# Heavy and light chain loops on a LysR family regulator

The target is a LysR family transcriptional regulator from Microbacterium; the sequence may be one domain of it: MPITLSTLQTFVAVVEHGSVIGASRACGYSPAAVSRQMSSLSLSLGVTLFVPQGRSIRPSEKALLLAARARVLLQEAESFDAYARALPGRLDDEGR

The starting binder is an antibody Fv, heavy chain (H:) and light chain (L:), each numbered sequentially: VH: EVQLVESGGGLVQPGRSLRLSCAASGFTFSSHGMHWVRQAPGKGLEWVSGILGSRGTTGYADSVKGRFTISRDNAKNSLYLQMNSLRAEDTALYYCAKENRSPGSPYGYSLVWGQGTMVTVSS VL: DIQMTQSPSSVSASVGDRVTITCRATQGIFKYLAWYQQKPGKAPKLLIYAADNLESGVPSRFSGSGSGTDFTLTISSLQPEDFATYYCQQGLLLRGTFGGGTKVEIK

Here is the predicted structure of the unmutated complex.
């Protein structure tokens, strides 16, 4: 199953907040939706991303590296959007 | 040349609000993570808040969480910090900072700094 | 949170001395650590990125080393203009936490 930019954004949020609930609030998804995205990502990659730490979670070492790389992918996607918006003759009724 | 110009600082009473602005130029603003870092007089650097360029993923230091809100307007190349319920301990020089990545080290970042805007919270 | 513990908090040294500043992370951050110099009244200035890469224009007497959790900034021969406070920062996460700083004073 392909990894989506949305899933990567949620993943980065979970790593940064150290909790599903914190990421849920930041992203506007329910905690259940965030947990499902993280379980699906972990399964797809074959990597344990989070381990329990008291009442919270801690990213694994692999999750830290993957999150750092995910941030680069997310920033490149933003760069692509900026490039597209700057192209001459954006699609409208008058041009192409 | 990267330029970051902060404004909006001043003297305010505890419990009041301020909004800081940072005007950015010399780079593609929307493609870079942005940060606020503060330094109380005579003290060290304290990371306050950060925002990614894509979906606005944000982070806050525990000391400001729930009171401060970082935001950006990519059309205006501007970064903001809304500071509510200000306390004396929020007194500091507030720096706007831009993430910088080197080609040889693309997954981590360093910071490029503005000159700061002073916030003083005092009765 | 990844906390950064920096030591010593201050050092008093003579021109020509070798100065060593250490920084320790509470969790492995690979090589994603930056070192900054800050002089009074000025914004911080980048010295070292990715643990051991010298920023353009920074004198070669500055060097960095380390990976994982333990990092070192070294000034091989202290000069009068190196009087400043030095900070480490982990640049891996959005929460870019700083060490507490090391003030270097010239005797």
């Amino acid at each position: 199953m392909p990894i989506t930019l949305s899933t990567l954004q949620t993943f980065v949020a979970v790593v940064e907040h150290g909790s599903v609930i914190g990421a849920s609030r930041a992203c506007g998804y329910s905690p259940a939706a965030v947990s499902r995205q993280m379980s699906s990502l972990s399964l797809s990659l074959g990597v344990t991303l989070f381990v329990p730490q008291g009442r919270s979670i801690r990213p694994s070492e692999k999750a830290l590296l993957l999150a750092a790389r995910a941030r680069v992918l997310l920033q490149e996607a933003e760069s692509f959007d900026a490039y597209a918006r700057a192209l001459p003759g954006r699609l409208d009724d008058e041009g192409r | 040349e990267v330029q970051l110009v902060e404004s909006g600082g001043g003297l305010v009473q505890p419990g009041r609000s301020l909004r800081l602005s940072c005007a950015a130029s010399g780079f593609t603003f929307s493609s870079h993570g942005m940060h606020w870092v503060r330094q109380a007089p005579g003290k060290g650097l304290e990371w306050v808040s950060g925002i990614l360029g894509s979906r606005g993923t944000t982070g806050y230091a525990d000391s400001v969480k729930g009171r401060f809100t970082i935001s950006r307007d990519n059309a205006k190349n501007s970064l903001y910090l809304q500071m509510n319920s200000l306390r004396a301990e929020d007194t500091a020089l507030y720096y706007c900072a831009k993430e910088n990545r080197s080609p040889g080290s693309p997954y981590g970042y360093s910071l490029v700094w503005g000159q700061g805007t002073m916030v003083t919270v005092s009765s | 949170d990844i906390q950064m513990t920096q030591s010593p908090s201050s050092v008093s040294a003579s021109v020509g001395d070798r100065v060593t500043i250490t920084c320790r992370a509470t969790q492995g951050i690979f090589k994603y650590l930056a070192w900054y110099q800050q002089k009074p009244g000025k914004a911080p200035k980048l010295l070292i990125y990715a643990a051991d890469n010298l920023e353009s224009g920074v004198p070669s007497r500055f060097s960095g080393s380390g990976s994982g959790t333990d990092f070192t900034l070294t000034i091989s021969s202290l000069q009068p203009e190196d009087f400043a406070t030095y900070y480490c920062q982990q640049g891996l996460l959005l929460r870019g936490t700083f060490g507490g700083g090391t003030k270097v004073e010239i005797k």

All structures here, and every gain, loss or lack of change, are computed, not measured.

## CDR-L3 and the heavy-chain loops

What happens when a leucine facing an acidic residue becomes a methionine? The mutation is L:L93M, in CDR-L3, where L:L93 packs against the target's E16. Predicted binding is essentially unchanged, so the best design so far is still the starting one. L:M93 keeps E16 and also reaches the target's V15 and L64. The two side chains are both hydrophobic and similar in size, which probably explains the small effect.

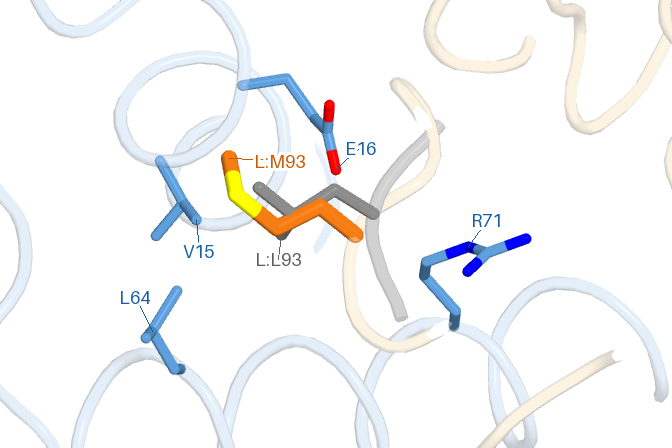
L:L93M in CDR-L3, with target residues V15, E16, L64 and R71. In every panel, a dashed line is a polar contact in that particular model; the text follows the consensus of the predictions, so the two can differ.

Can three loops change together? This round combines H:S30N in CDR-H1, H:Y109K in CDR-H3 and L:R95D in CDR-L3. H:S30 only grazes the target's E78 and A82, and H:Y109 lightly touches its R71. L:R95 does more, hydrogen-bonding to E16 through its own backbone and, with its side chain, to the backbone of E16. The trio is predicted to be strongly deleterious and is dropped. The model gives no reliable placement for the new side chains. One plausible factor is that L:D95 brings a negative charge to the acidic E16, but the three effects cannot be separated.

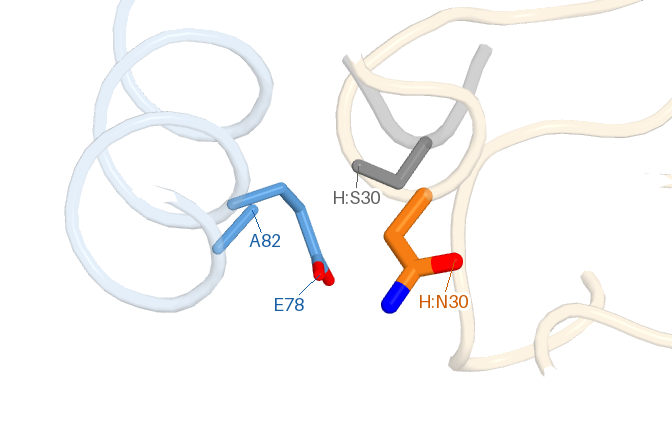
H:S30N in CDR-H1, with target residues E78 and A82.

How do H:S54T and H:T57G in CDR-H2 fare alongside H:Y109R in CDR-H3? Before the change, H:S54 brushes the target's Q9 and E78, H:T57 brushes Q9, V12 and A13, and H:Y109 again sits lightly by R71. Predicted binding is reduced, and the starting design is kept. No dependable new contacts can be described. H:R109 would put a positive charge near the target's positive R71, a possible cost, though any of the three could be responsible.

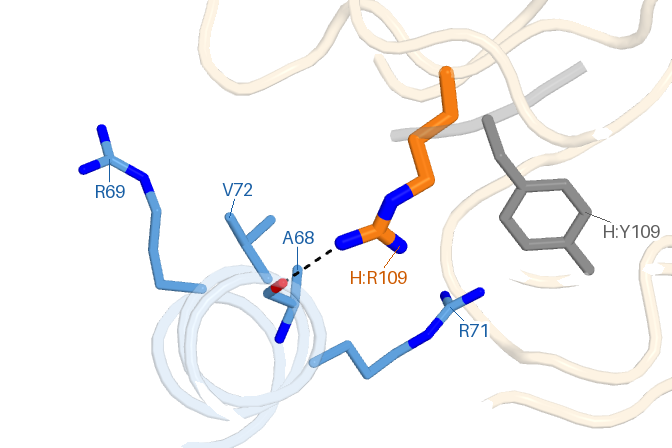
H:Y109R in CDR-H3, with target residues A68, R69, R71 and V72.

## CDR-H2 and CDR-L3

What if a glycine in CDR-H2 gains a large hydrophobic side chain? H:G56 has no steady contact with the target, and H:G56I is made alone. Predicted binding is improved, and this becomes the best design so far. H:I56 now packs against the target's Q9, A26 and C27, and the neighboring H:T57 settles on E16, while L:R95 loses its backbone hydrogen bond to E16. The likely benefit is hydrophobic surface covering A26 and C27.

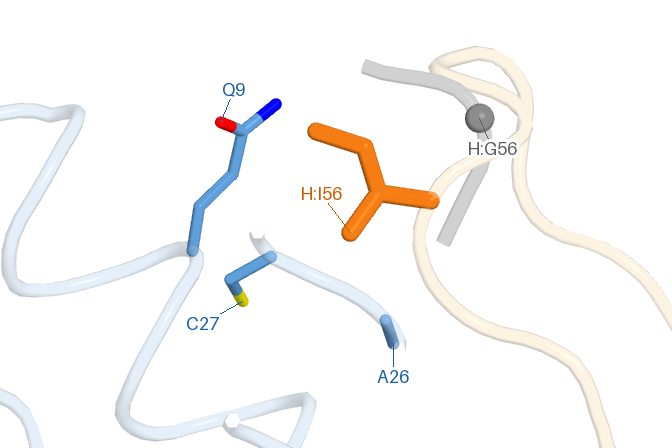
H:G56I in CDR-H2, with target residues Q9, A26 and C27.

Does L:L93M behave differently now that H:I56 is in place? Here L:L93 packs on the target's E16 and L64. The mutation is again predicted to be neutral, and the design with H:I56 stands. L:M93 keeps both contacts and adds V15, while the side chain of L:R95 gains a hydrogen bond to the backbone of E16. As before, one hydrophobic side chain seems to do the work of the other.

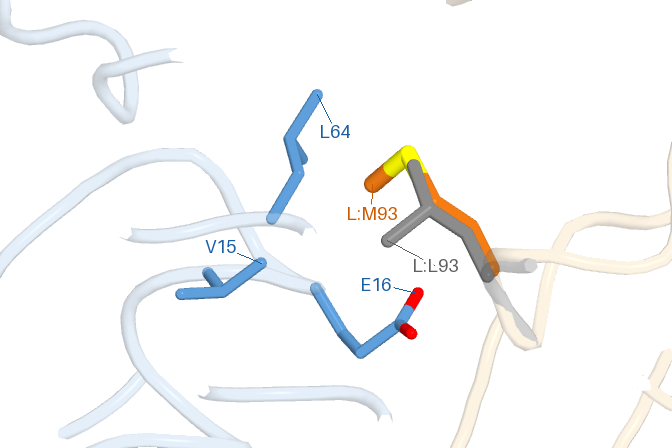
L:L93M in CDR-L3, with target residues V15, E16 and L64.

Would a longer, polar side chain serve better at H:57? H:T57Q is tested alone; the threonine packs on the target's E16. Predicted binding is reduced, so the threonine stays. H:Q57 does form a side-chain hydrogen bond to the backbone of Q9 and packs on V12 and A13, but its contact with E16 goes, as do those of H:S31 with E78 and H:I56 with A26. Placing a polar group against the nonpolar V12 and A13 may cost more than the new bond returns.

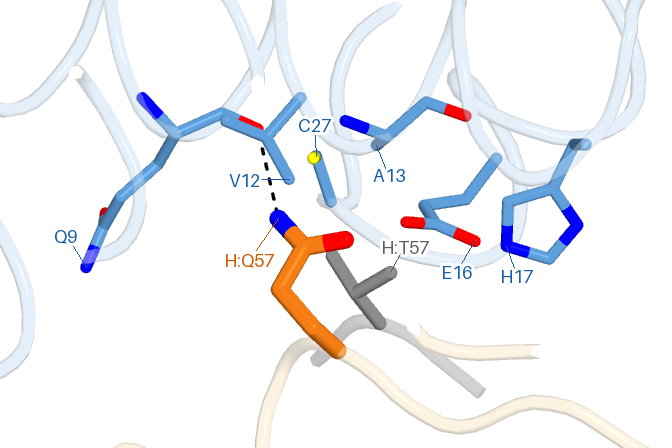
H:T57Q in CDR-H2, with target residues Q9, V12, A13, E16, H17 and C27.

Can CDR-H2 and CDR-L3 tolerate H:I56N, H:T58Y and L:L94Q together? H:I56 covers the target's Q9, A26 and C27, and H:T58 touches H17 only lightly. L:L94 packs on E16 and hydrogen-bonds to it through its backbone. Predicted binding is strongly reduced, and none of the three is kept. The variant's contacts cannot be placed with confidence. Swapping hydrophobic isoleucine for polar asparagine beside A26 and C27 is one likely contributor, not a proven one.

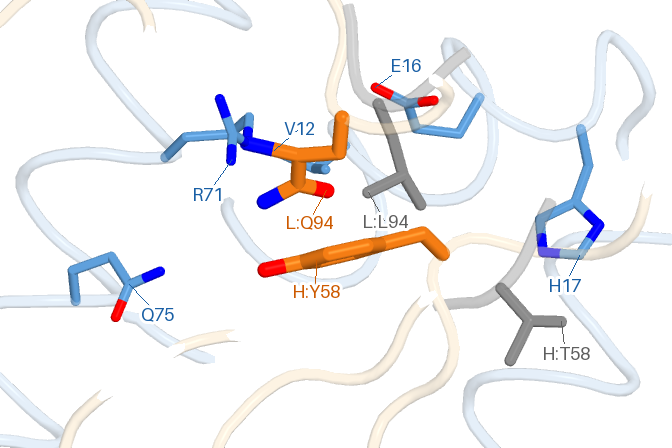
L:L94Q and H:T58Y, with target residues V12, E16, H17, R71 and Q75.

## CDR-H1, CDR-H2 and the light chain

What do H:S31R in CDR-H1, H:I56P in CDR-H2 and L:L92K in CDR-L3 do as a group? H:S31 packs on the target's Q75, E78 and S79 and hydrogen-bonds to S79; H:I56 rests on Q9, A26 and C27; L:L92 packs on L64. The group is predicted to be strongly deleterious, leaving the best design so far as it was. There is no trustworthy view of the new contacts. A charged lysine is a poor match for the hydrophobic L64, which may be part of the problem.

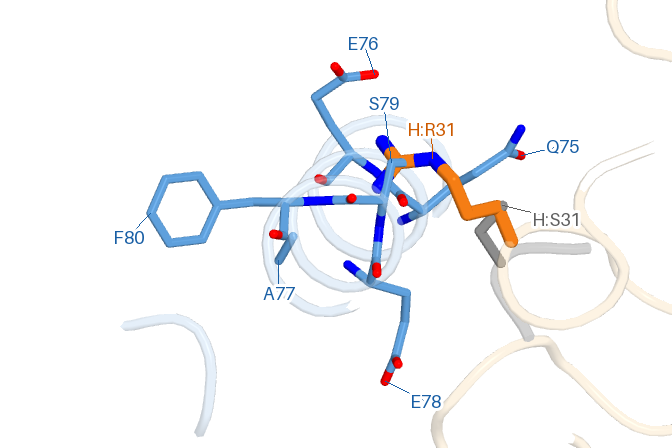
H:S31R, laid onto the earlier design's pose, with target residues Q75, E76, A77, E78, S79 and F80.

What about H:S31E in CDR-H1, H:L52Y in CDR-H2 and L:Y32A in CDR-L1? H:S31 has the contacts just described, H:L52 lightly touches the target's V12 and R71, and L:Y32 grazes L65. Predicted binding drops sharply, and the set is rejected. H:Y52 actually gains, packing on V12 and R71 and hydrogen-bonding to E16 and R71. H:E31, however, keeps only S79, L:A32 has no steady contact, H:I56 leaves A26, and H:Y107 leaves R69 and V72. An acidic side chain near the target's acidic E78 may add to the loss.

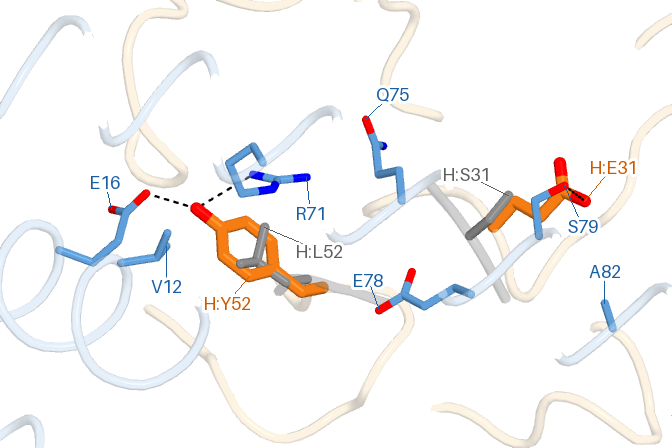
H:S31E and H:L52Y, with target residues V12, E16, R71, Q75, E78, S79 and A82.

Could isoleucine suit H:57 where glutamine did not? H:T57I is combined with L:F30Y in CDR-L1 and L:L93M. H:T57 packs on the target's E16, L:F30 on E61 and L65, and L:L93 on E16 and L64. Predicted binding is improved, and all three mutations are carried forward. H:I57 keeps E16 and adds Q9, V12 and A13. L:M93 holds its contacts, while L:Y30 merely brushes L65. H:S54 also gains a hydrogen bond to Q9, H:R101 packs on V72 and H:Y109 on R71. Hydrophobic contact with V12 and A13 is a reasonable explanation, although H:T57I was not tested apart from L:F30Y.

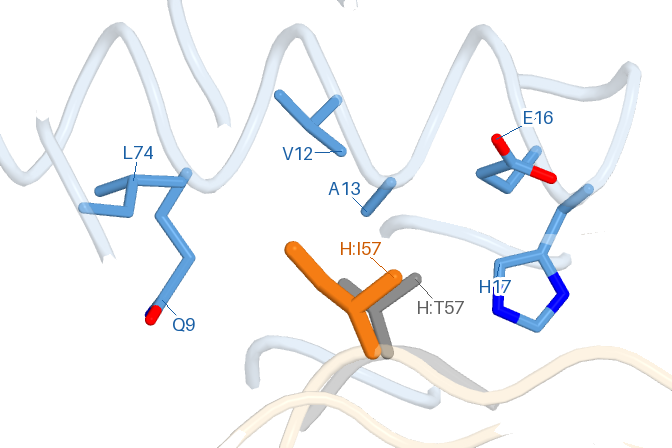
H:T57I in CDR-H2, with target residues Q9, V12, A13, E16, H17 and L74.

## CDR-H3 and CDR-L3

Is an arginine near the target's own arginine a liability? H:R101, in CDR-H3, lies close to R71 and packs on V72; H:R101M removes its charge. Predicted binding is unchanged, so H:R101 remains. H:M101 packs on R71, V72 and Q75, with a backbone hydrogen bond to Q75, and H:S31 gains one to S79. Meanwhile H:L52 and H:Y109 leave R71, and H:I57 leaves Q9. Relief from the like charge may simply be offset by those losses.

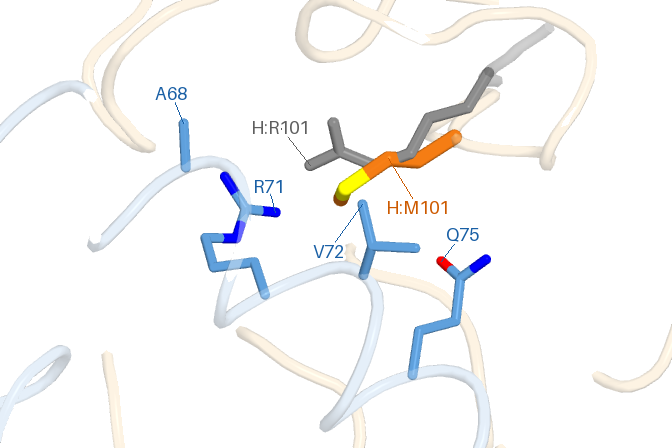
H:R101M in CDR-H3, with target residues A68, R71, V72 and Q75.

Does a glycine with no steady target contact matter? L:G91T changes one in CDR-L3. The mutation is predicted to be beneficial and joins the best design so far. Yet L:T91 barely meets the target's R71. H:S54 gains a backbone hydrogen bond to E78, but H:E99 loses its salt bridge with R71, H:R101 its packing on V72 and H:Y109 its packing on R71. The contacts do not explain this improvement.

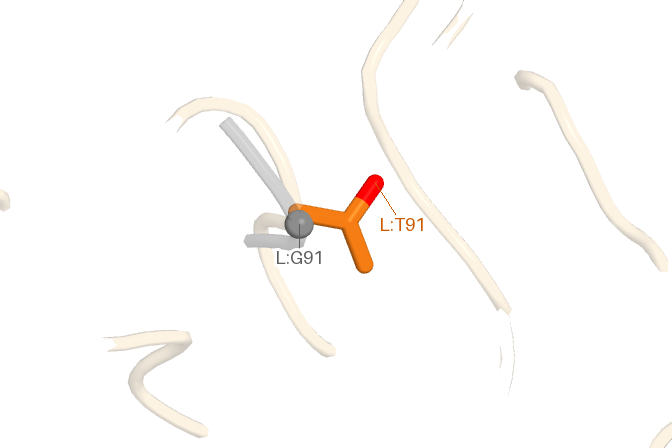
L:G91T in CDR-L3, with no target residue close enough to be drawn.

Would an aromatic ring improve on leucine at L:94? L:L94Y is made alone, at a residue that packs on the target's E16 and hydrogen-bonds to it through its backbone. Predicted binding is reduced, and the leucine is retained. L:Y94 preserves both contacts and adds R71, and H:L52 picks up Q75. But H:S31 loses E78, H:R101 its hydrogen bond to Q75, and L:M93 its packing on E16. The larger side chain may be crowding its surroundings.

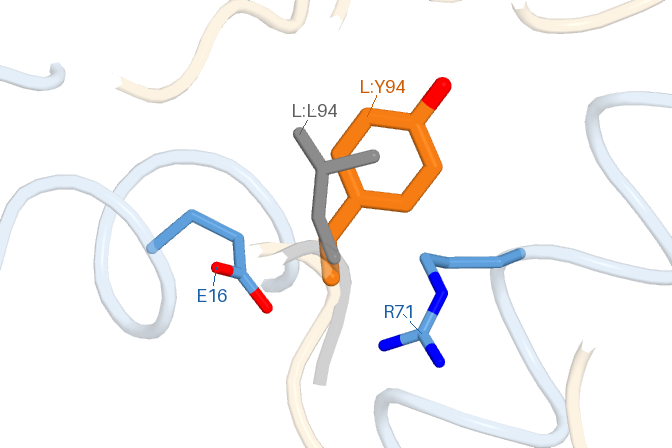
L:L94Y in CDR-L3, with target residues E16 and R71.

## CDR-H1 and the loops around it

How do H:H32K in CDR-H1, H:S54L in CDR-H2 and L:Y32H in CDR-L1 combine? H:H32 touches the target's Q75 slightly, H:S54 has its backbone hydrogen bond to E78, and L:Y32 packs on L65 and A68. Predicted binding is reduced, so the previous design holds. H:L54 packs on Q9, L74 and E78, but H:K32 has no steady contact and L:H32 only skims L65 and A68. H:R101 gains V72, yet both it and H:S31 lose hydrogen bonds to Q75. Those lost bonds may outweigh the added packing; the share of each mutation is unknown.

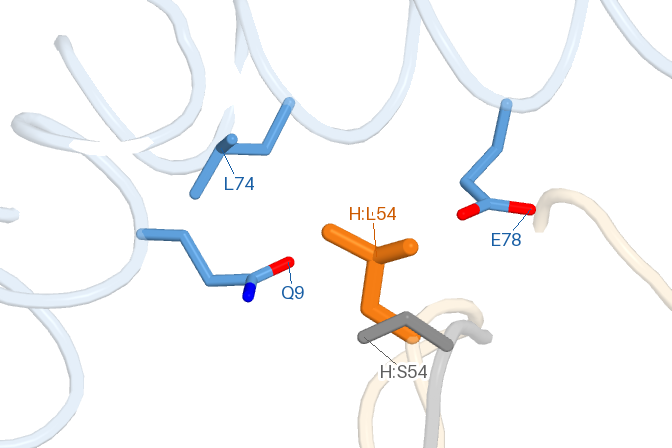
H:S54L in CDR-H2, with target residues Q9, L74 and E78.

What if H:S31A and H:G33A trim and fill CDR-H1 while H:Y109W enlarges a ring in CDR-H3? H:S31 hydrogen-bonds to the target's Q75 through its backbone and packs on E78 and S79. H:G33 has no steady contact, and H:Y109 grazes R71. Predicted binding is improved, and the trio is adopted. H:A31 keeps the backbone bond and S79 but loses E78; H:A33 and H:W109 each touch R71 lightly. L:L92 gives up a backbone hydrogen bond to R71, whereas H:E99 regains its salt bridge there. That pairing of opposite charges may help, but no single mutation can claim the gain.

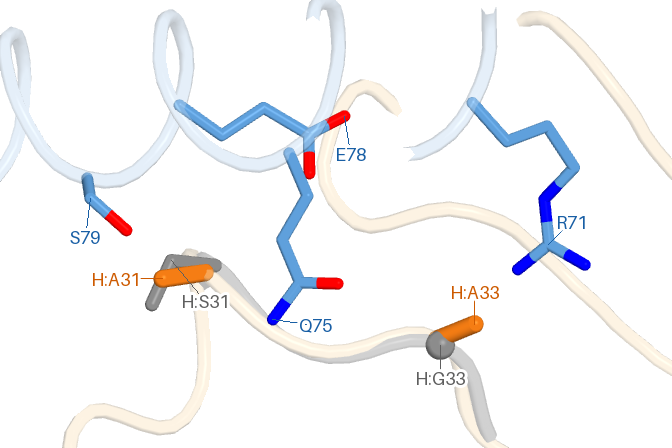
H:S31A and H:G33A in CDR-H1, with target residues R71, Q75, E78 and S79.

Can L:94 carry a positive charge next to E16? L:L94R replaces the leucine that packs on the target's E16 and hydrogen-bonds to it through its backbone. Predicted binding is strongly reduced, and the mutation is discarded. L:R94 still packs on E16 but loses the backbone bond and comes close to R71. H:R101 gains V72, while H:A31 loses its bond to Q75 and L:M93 its contact with E16. Repulsion between L:R94 and the target's R71 is a likely reason.

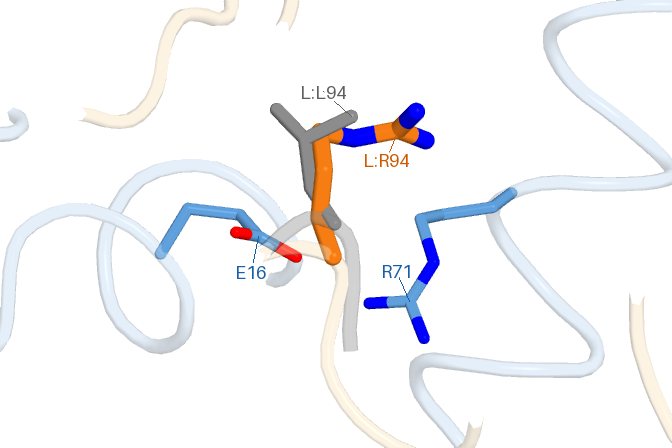
L:L94R in CDR-L3, with target residues E16 and R71.

Do H:H32Y in CDR-H1, H:R55G in CDR-H2 and H:N100D in CDR-H3 shift the balance? H:H32 brushes the target's Q75; H:R55 and H:N100 have no steady contact. Together they are predicted to be neutral, and the best design so far is not replaced. H:Y32 packs on Q75 and H:L52 on R71, but H:A31 loses its backbone hydrogen bond to Q75; H:G55 and H:D100 still make no steady contact. Gains and losses may cancel, and opposing individual effects could be hidden.

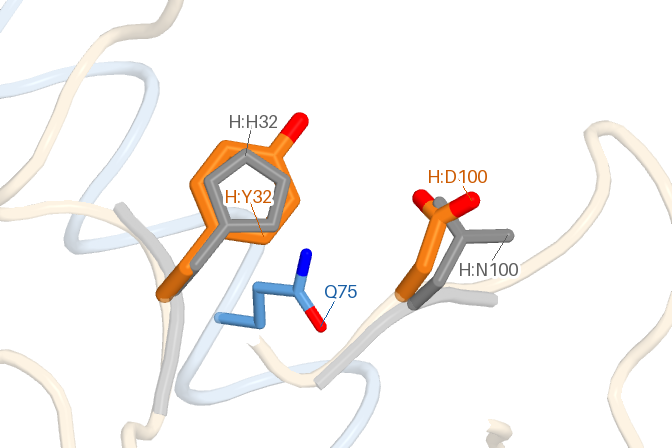
H:H32Y and H:N100D, with target residue Q75.

The overall best is therefore the design that took in H:S31A, H:G33A and H:Y109W, with a large predicted improvement over the start: VH: EVQLVESGGGLVQPGRSLRLSCAASGFTFSAHAMHWVRQAPGKGLEWVSGILGSRIITGYADSVKGRFTISRDNAKNSLYLQMNSLRAEDTALYYCAKENRSPGSPYGWSLVWGQGTMVTVSS VL: DIQMTQSPSSVSASVGDRVTITCRATQGIYKYLAWYQQKPGKAPKLLIYAADNLESGVPSRFSGSGSGTDFTLTISSLQPEDFATYYCQQTLMLRGTFGGGTKVEIK

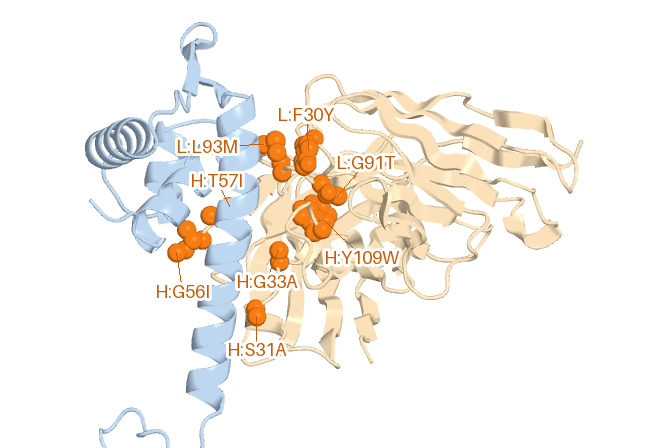
The whole final complex, with the target in pale blue, the binder in pale orange and the side chains that differ from the start as orange spheres.

## What this target wants from a binder

The predictions favor hydrophobic side chains in CDR-H2 against the target's Q9, V12, A13, A26 and C27. Isoleucine at H:56 has the clearest support, since it helped alone. At H:57, isoleucine appeared in an improved combination, while glutamine alone was unfavorable.

Beside E16, they favor leucine at L:94: tyrosine and arginine each lowered predicted binding alone, and glutamine did so in a group. Leucine and methionine look interchangeable at L:93. Threonine at L:91 is favored for reasons the contacts do not show.

Other preferences are less certain because mutations came together. Near Q75 and S79, small alanine at H:31 looks suitable, while arginine and glutamate occurred in poor combinations. Tyrosine at L:32, packing on L65 and A68, seems worth keeping, as does L:R95, which hydrogen-bonds to the backbone of E16. Around R71, H:E99 offers an opposite charge, though it was never varied. Added positive charge there is best avoided: it failed alone at L:94 and in groups at H:109, where tryptophan was part of an improved trio. H:R101 is a caution against making that a rule, since removing its charge changed nothing. Whether the final design truly binds remains unknown.